A nanobody against Mycobacterium tuberculosis UPF0039 protein MT2917

The nanobody covers a surface of MT2917 built from strands and acidic loops near the end of the chain, bordered by short stretches of helix. Exposed hydrophobic side chains lie there among aspartates and glutamates.

Target sequence: MTEALRRVWAKDLDARALYELLKLRVEVFVVEQACPYPELDGRDLLAETRHFWLETPDGEVTCTLRLMEEHAGGEKVFRIGRLCTKRDARGQGHSNRLLCAALAEVGDYPCRIDAQAYLTAMYAQHGFVRDGDEFLDDGIPHVPMLRPGSGQVERP

Starting nanobody: QLQLVESGGGLVQAGGSLRLSCTASGSYIGMGWFRQGPGKEREFVAYINLINGILYYADSVKGRFTISRDNAKNTLYLQMNSLKSEDTAVYYCAADSREGRGALVWGKGTRVTVSS

The two are predicted to dock like this:
């Protein structure tokens, strides 16, 4: 049928699943985008890291996203990164499905992303707003973006 | 020292075309265009990674705008076709210098006004 959504804490991720997620990330970010950089940044196995992915009935990973926790001044802030979709699985809403699932877990906490600049409109549809000047990463411009926490003043 | 100079802006009717140029002094490993419309934040338009040749476009300009480069003249172009009033903006050339350490180098901008 449709791809199944998985959400796993880093500590509960078996080696095969981890390998398949990282394989997809390297295929998209390093090979397809032809940008050689150390894609494995030491954060995939941190205790507060969660991995979300979609897989076909025969176990092929088609889309993945990494959700992390950071602390700024003692306050918890989530970070989304490494969102990518396998080339032949694009245009089917996979990224949106994973992003929605991750943001449901983020809940009322603020969430950050360093968005590739050409994708900022897509993240804006999920409540992210620009949070700084453009910078260069992985061979293209990025924009830091913040989805504010729902601790903002509520209207009666 | 490192400089980007834009040109080619002006007034154009909706549906028309315009070509922007950005002449660079120095070596760059990527170049592109951003724009800032009246009362809006700066937004991405197009970018080329000069190492691998991959092109990126904002969805709002795909199919209408084309980024290209003349290596001999160290000049970046933005061909803008089927212009709309919402394309009215100051267009900025931006570049990734080899020594930039994550910061873009910016030109001073060229104004494009699309009249209805």
């Amino acid at each position: 049928m449709t791809e199944a959504l998985r959400r796993v804490w880093a500590k509960d991720l078996d080696a095969r699943a981890l390998y398949e997620l990282l394989k997809l990330r390297v295929e998209v970010f390093v090979v397809e985008q032809a940008c050689p950089y150390p894609e494995l940044d030491g954060r995939d196995l941190l205790a507060e890291t969660r991995h979300f992915w979609l897989e076909t009935p025969d176990g092929e990973v088609t889309c993945t996203l990494r959700l992390m926790e950071e602390h700024a001044g003692g306050e918890k802030v989530f970070r989304i990164g490494r969102l990518c979709t396998k080339r032949d699985a694009r245009g089917q809403g996979h990224s949106n499905r994973l992003l929605c699932a991750a943001l449901a877990e983020v809940g009322d906490y603020p969430c950050r992303i360093d968005a590739q600049a050409y994708l900022t409109a897509m993240y804006a549809q999920h409540g992210f707003v620009r949070d700084g000047d453009e910078f260069l990463d992985d061979g293209i411009p990025h924009v830091p973006m913040l989805r504010p926490g729902s601790g903002q003043v509520e209207r009666p | 020292q490192l400089q980007l100079v834009e040109s080619g802006g002006g007034l154009v009717q909706a549906g028309g075309s315009l070509r922007l140029s950005c002449t660079a002094s120095g070596s760059y490993i990527g170049m592109g265009w951003f724009r800032q419309g009246p009362g809006k934040e700066r937004e991405f338009v197009a970018y080329i990674n000069l190492i691998n040749g991959i092109l990126y476009y904002a969805d709002s300009v795909k199919g209408r705008f084309t980024i290209s480069r003349d290596n001999a003249k160290n000049t970046l172009y933005l061909q803008m076709n089927s212009l709309k009033s919402e394309d009215t903006a100051v267009y900025y050339c931006a570049a990734d210098s080899r020594e930039g350490r994550g910061a873009l180098v910016w030109g001073k901008g060229t104004r494009v006004t699309v009249s209805s």

Every structure and every effect of a substitution here comes from computational prediction, with nothing measured. Residues are numbered sequentially along each chain, without an antibody scheme. Each variant is compared with its parent, the best design up to that point.

The first variant pairs G102T with A103E in the binder's CDR3 loop and is predicted to bind far more weakly. In the parent, Gly102 forms a backbone-to-backbone hydrogen bond with target Leu136, which Ala103 just grazes. The variant cannot be placed reliably, though repulsion between the new glutamate and this acidic surface is a plausible cause.

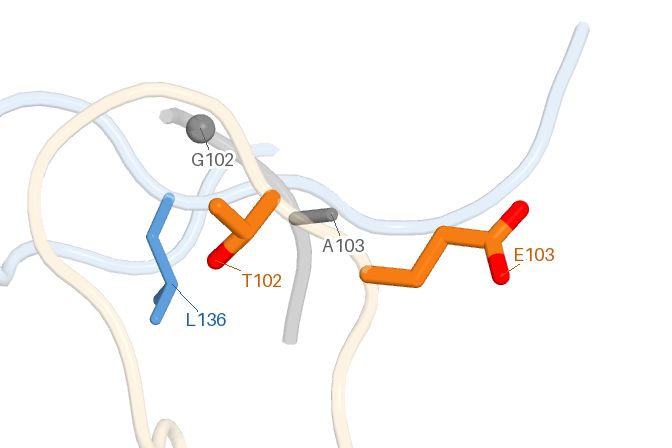
G102T and A103E beside target Leu136, with old side chains in gray, new ones in orange and target residues in blue. Throughout, dashed lines are the polar contacts of just the one model drawn; the text goes by what most predictions agree on, which may be fewer bonds.

L104N, near the end of CDR3, is expected to hurt badly. Binder Leu104 rests against target Leu136, and with asparagine the complex has no dependable arrangement. A polar amide of similar size probably cannot replace that hydrophobic contact.

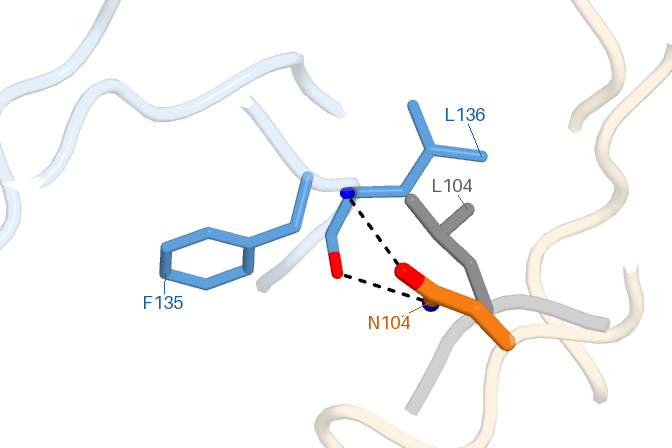
L104N near target Phe135 and Leu136, with the old binder laid onto the new pose.

Combining G102T with A103K leaves predicted binding about the same. Binder Thr102 keeps the backbone bond to target Leu136 and Lys103 brushes that residue, while the binder's Asn49 and Asn52 lose hydrogen bonds to target Gly139 and Ala34. Only position 103 differs from the first variant, which points to glutamate as the problem there. The parent is kept.

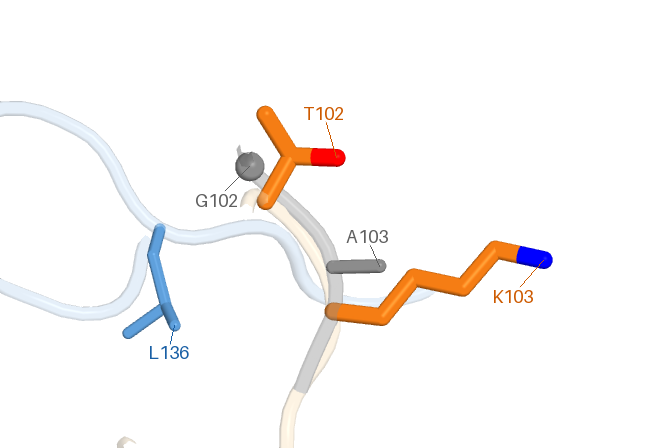
G102T and A103K beside target Leu136.

With Y47M and Y56V, on either side of CDR2, the nanobody is predicted to bind much more weakly. Its Tyr47 lies against target Pro141, and its Tyr56 against target Tyr118 and Ile140. No trustworthy placement survives the change. The broad rings likely supply packing that smaller side chains cannot, but the two effects are not separated.

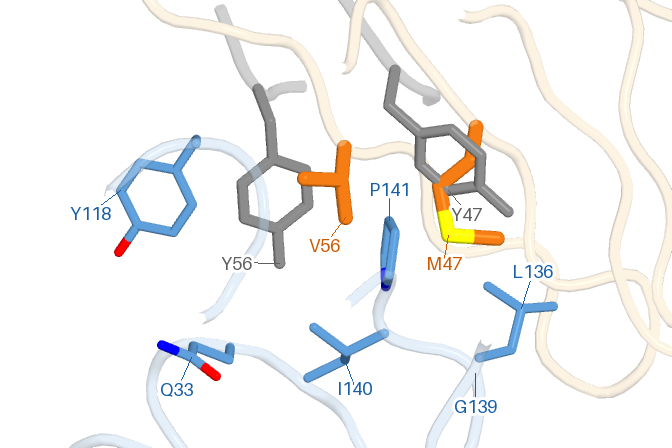
Y47M and Y56V among target Gln33, Tyr118, Leu136, Gly139, Ile140 and Pro141.

S97T in CDR3 is expected to make little difference and is not carried forward. Neither serine nor threonine holds a steady contact with the target, which fits the outcome, although binder Asn49 again loses its bond to target Gly139.

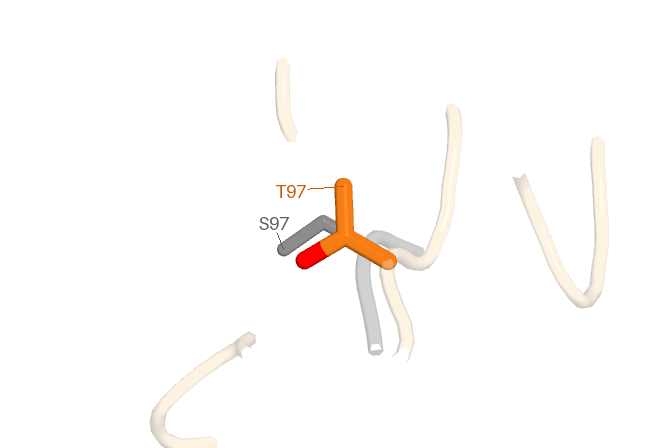
S97T, with no target residue close enough to draw.

Predicted binding is also essentially unchanged by D96M, at the start of CDR3. Methionine leans on target Leu136 as aspartate does. Binder Ile29 gains contact with that leucine while binder Leu104 loses it, and the Asn49 hydrogen bond goes, so the gains and losses may cancel. The parent stays.

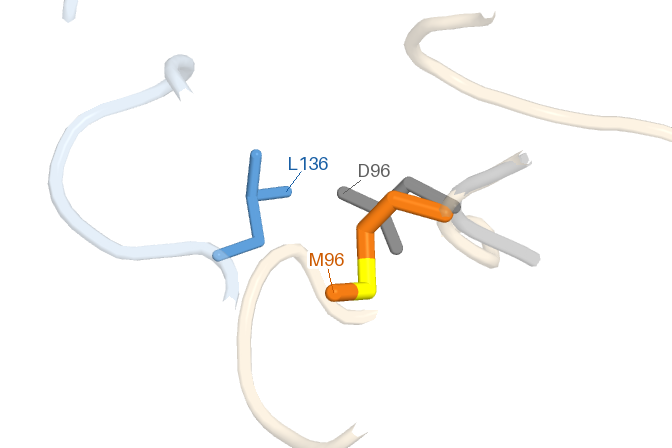
D96M next to target Leu136.

G102S is expected to hurt. The parent's glycine bonds to target Leu136 through its backbone, which serine could in principle also do, yet the variant finds no reliable position. The contacts do not explain this, especially as the larger threonine is tolerated alongside Lys103.

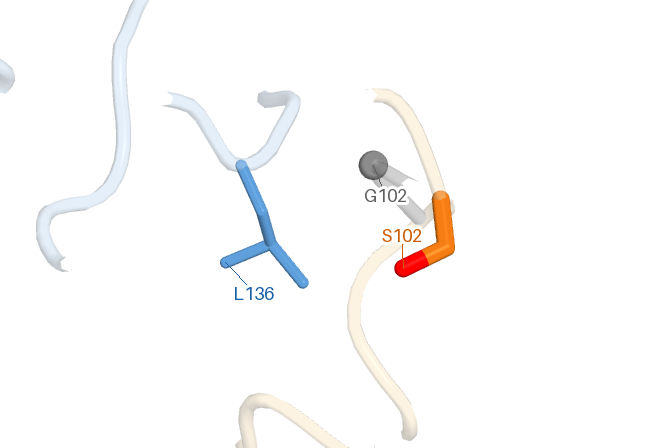
G102S next to target Leu136.

The variant carrying N52V and D96L is predicted to bind far more weakly. In the parent's CDR2, Asn52 hydrogen-bonds to the backbone of target Gln33 and Ala34, while Asp96 touches target Leu136. The variant's placement is too uncertain to read. Valine cannot make those side-chain bonds, a likely cost, though the leucine may contribute too.

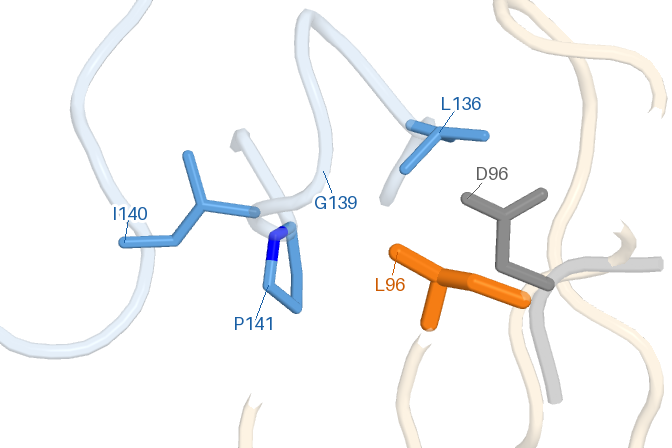
D96L with target Leu136, Gly139, Ile140 and Pro141.

D96G is expected to help, and this variant becomes the parent. Glycine hardly reaches target Leu136, but binder Ile29 now settles against it, while binder Phe34 loses contact with target Pro141. Removing a carboxylate beside a hydrophobic residue on an acidic surface may be favorable. Since methionine removes the charge without a gain, small size or backbone freedom probably matters as well.

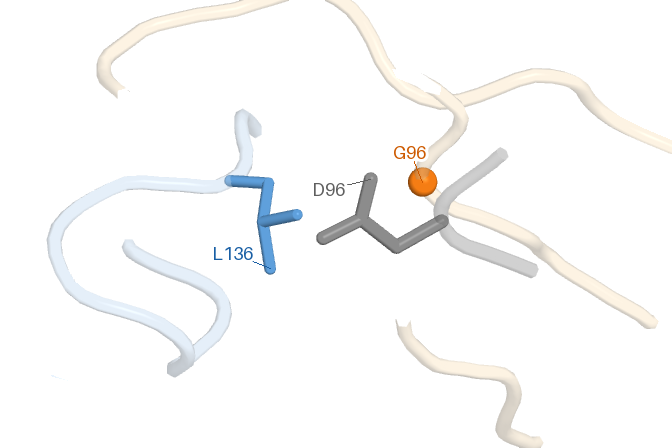
D96G next to target Leu136.

On the Gly96 parent, G102T alone has no appreciable effect on predicted binding. Threonine retains the backbone bond and adds packing against target Leu136. Binder Gly100 gains a backbone bond to target Asp138, but binder Asn52 loses its bond to target Ala34, perhaps an even trade. The parent is unchanged.

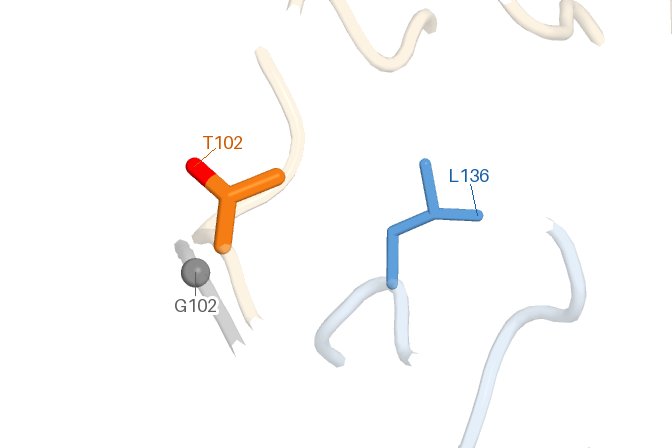
G102T next to target Leu136.

Y56R, just past CDR2, gives a variant predicted to bind more weakly. Arginine keeps the contact with target Tyr118 but loses the one with Ile140. Elsewhere, binder Glu41 gains a salt bridge to target Arg130, and binder Tyr47 replaces Asn49 in bonding to target Gly139. These shifts apparently do not make up for a ring that spans both target side chains.

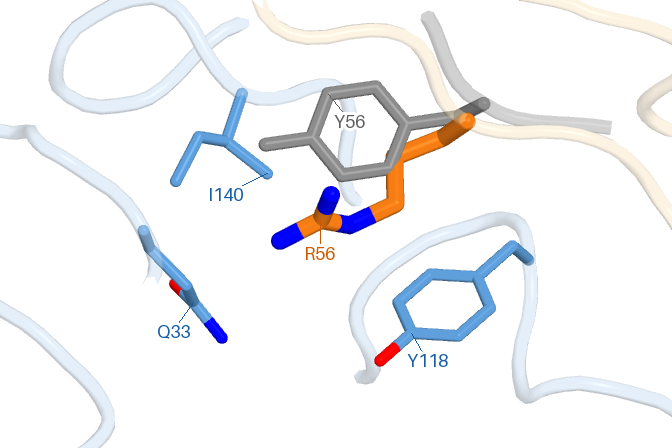
Y56R among target Gln33, Tyr118 and Ile140.

L104H is expected to hurt severely. In this parent, Leu104 nestles against target Glu134, Phe135 and Leu136, whereas the histidine variant has no credible docking arrangement. As with asparagine, a more polar side chain seems a poor substitute for leucine here.

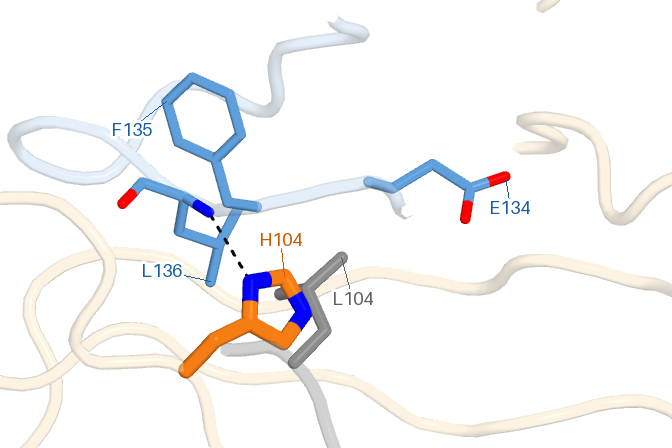
L104H beside target Glu134, Phe135 and Leu136.

Together, Y47H before CDR2 and R98V in CDR3 are predicted to be roughly neutral, and neither is kept. Binder His47 preserves the contact with target Pro141 and hydrogen-bonds to the Gly139 backbone, which binder Asn49 releases. Val98 gives up the arginine's faint contact with target Leu136, and binder Glu41 and Arg42 lose contacts with target Arg130. Another ring thus appears acceptable at position 47, at least in this pairing.

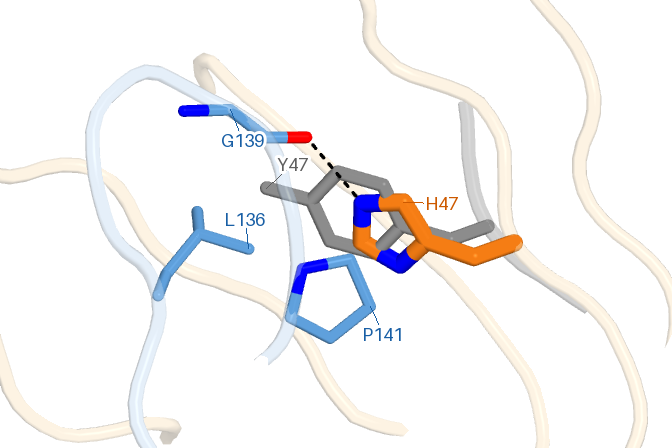
Y47H near target Leu136, Gly139 and Pro141.

With R101K in the middle of CDR3, the nanobody is predicted to bind more tightly, and this variant becomes the parent. Arginine lies against target Phe135, whereas lysine only skims Leu136 and Asp137, and binder Asn52 loses its bond to target Ala34. The positive charge remains near an acidic loop, but these contacts do not account for the gain.

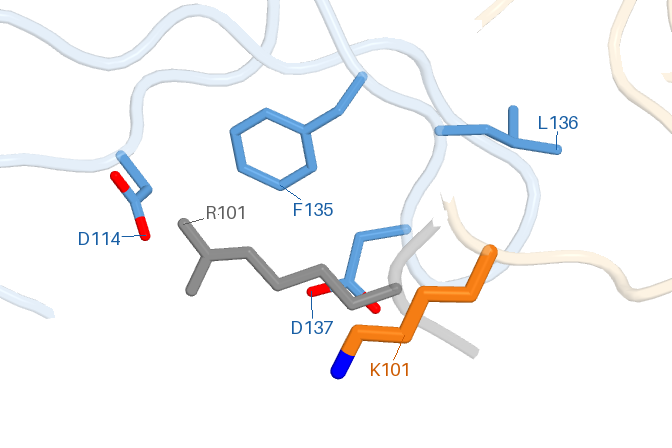
R101K among target Asp114, Phe135, Leu136 and Asp137.

On the parent with Gly96 and Lys101, G102T is expected to hurt. The backbone bond to target Leu136 persists, and binder Tyr47 and Asn49 gain packing around target Gly139. However, binder Asn52 loses its hold on target Gln33 and Ala34, which may be why a previously neutral substitution now carries a cost.

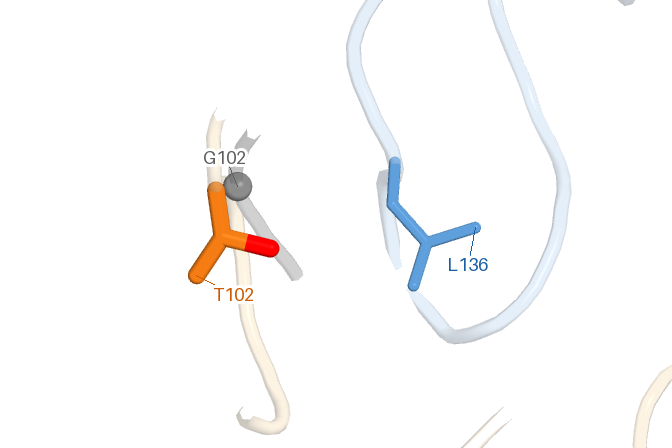
G102T beside target Leu136.

Making G96A and G102T together is expected to help slightly, and both pass into the new parent. Binder Ala96 presses against target Leu136, and Thr102 keeps the backbone bond. Binder Asn52 regains its bond to target Ala34, while binder Glu99 reaches Leu136 but also nears the like-charged target Asp137. Because G102T alone hurts the same parent, alanine appears to be what helps in this pairing, possibly by filling a small space beside the leucine.

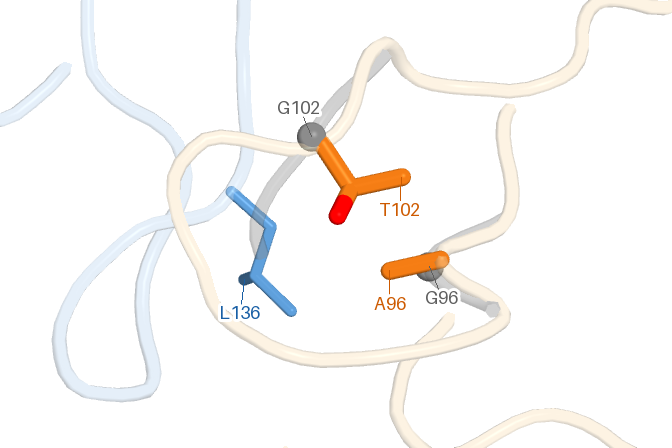
G96A and G102T around target Leu136.

I51R in CDR2 leaves predicted binding much as it is, so the parent stands. Isoleucine has no consistent target contact, and arginine only grazes target Cys35, suggesting a peripheral position. Binder Tyr47 gains contact with target Leu136 as binder Leu104 loses it.

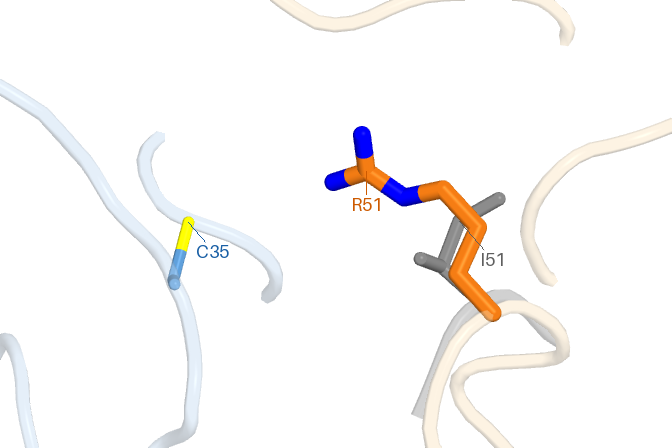
I51R near target Cys35.

The best design carries D96A, R101K and G102T relative to the start. It is predicted to bind far more tightly than the starting nanobody, with moderate confidence in the modelled interface.

Final sequence: QLQLVESGGGLVQAGGSLRLSCTASGSYIGMGWFRQGPGKEREFVAYINLINGILYYADSVKGRFTISRDNAKNTLYLQMNSLKSEDTAVYYCAAASREGKTALVWGKGTRVTVSS

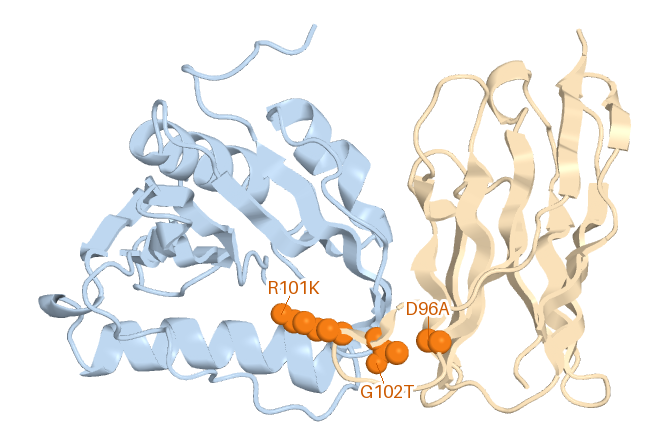
The whole final complex, with the target in pale blue, the binder in pale orange and side chains that differ from the start as orange spheres.

The predictions favor a binder that surrounds target Leu136. Binder Ile29, Ala96 and Leu104 provide hydrophobic packing, while positions 101 and 102 hydrogen-bond to its backbone. Position 104 does best with leucine among the residues tried, position 96 with a small uncharged residue, and position 101 with lysine over arginine. Position 102 accepts glycine or, depending on the rest of the loop, threonine.

Around that center, the favored designs keep a ring at binder position 47 against target Pro141, tyrosine at 56 across target Tyr118 and Ile140, and asparagine at 52 for the backbone of target Gln33 and Ala34, although the evidence for 47 and 52 comes from paired substitutions. Binder Arg42, Phe44 and Trp106 add contacts that no variant tests. The predictions argue against polar replacements at 104, glutamate at 103, serine at 102 and arginine at 56, and against giving up both interface tyrosines for nonaromatic side chains.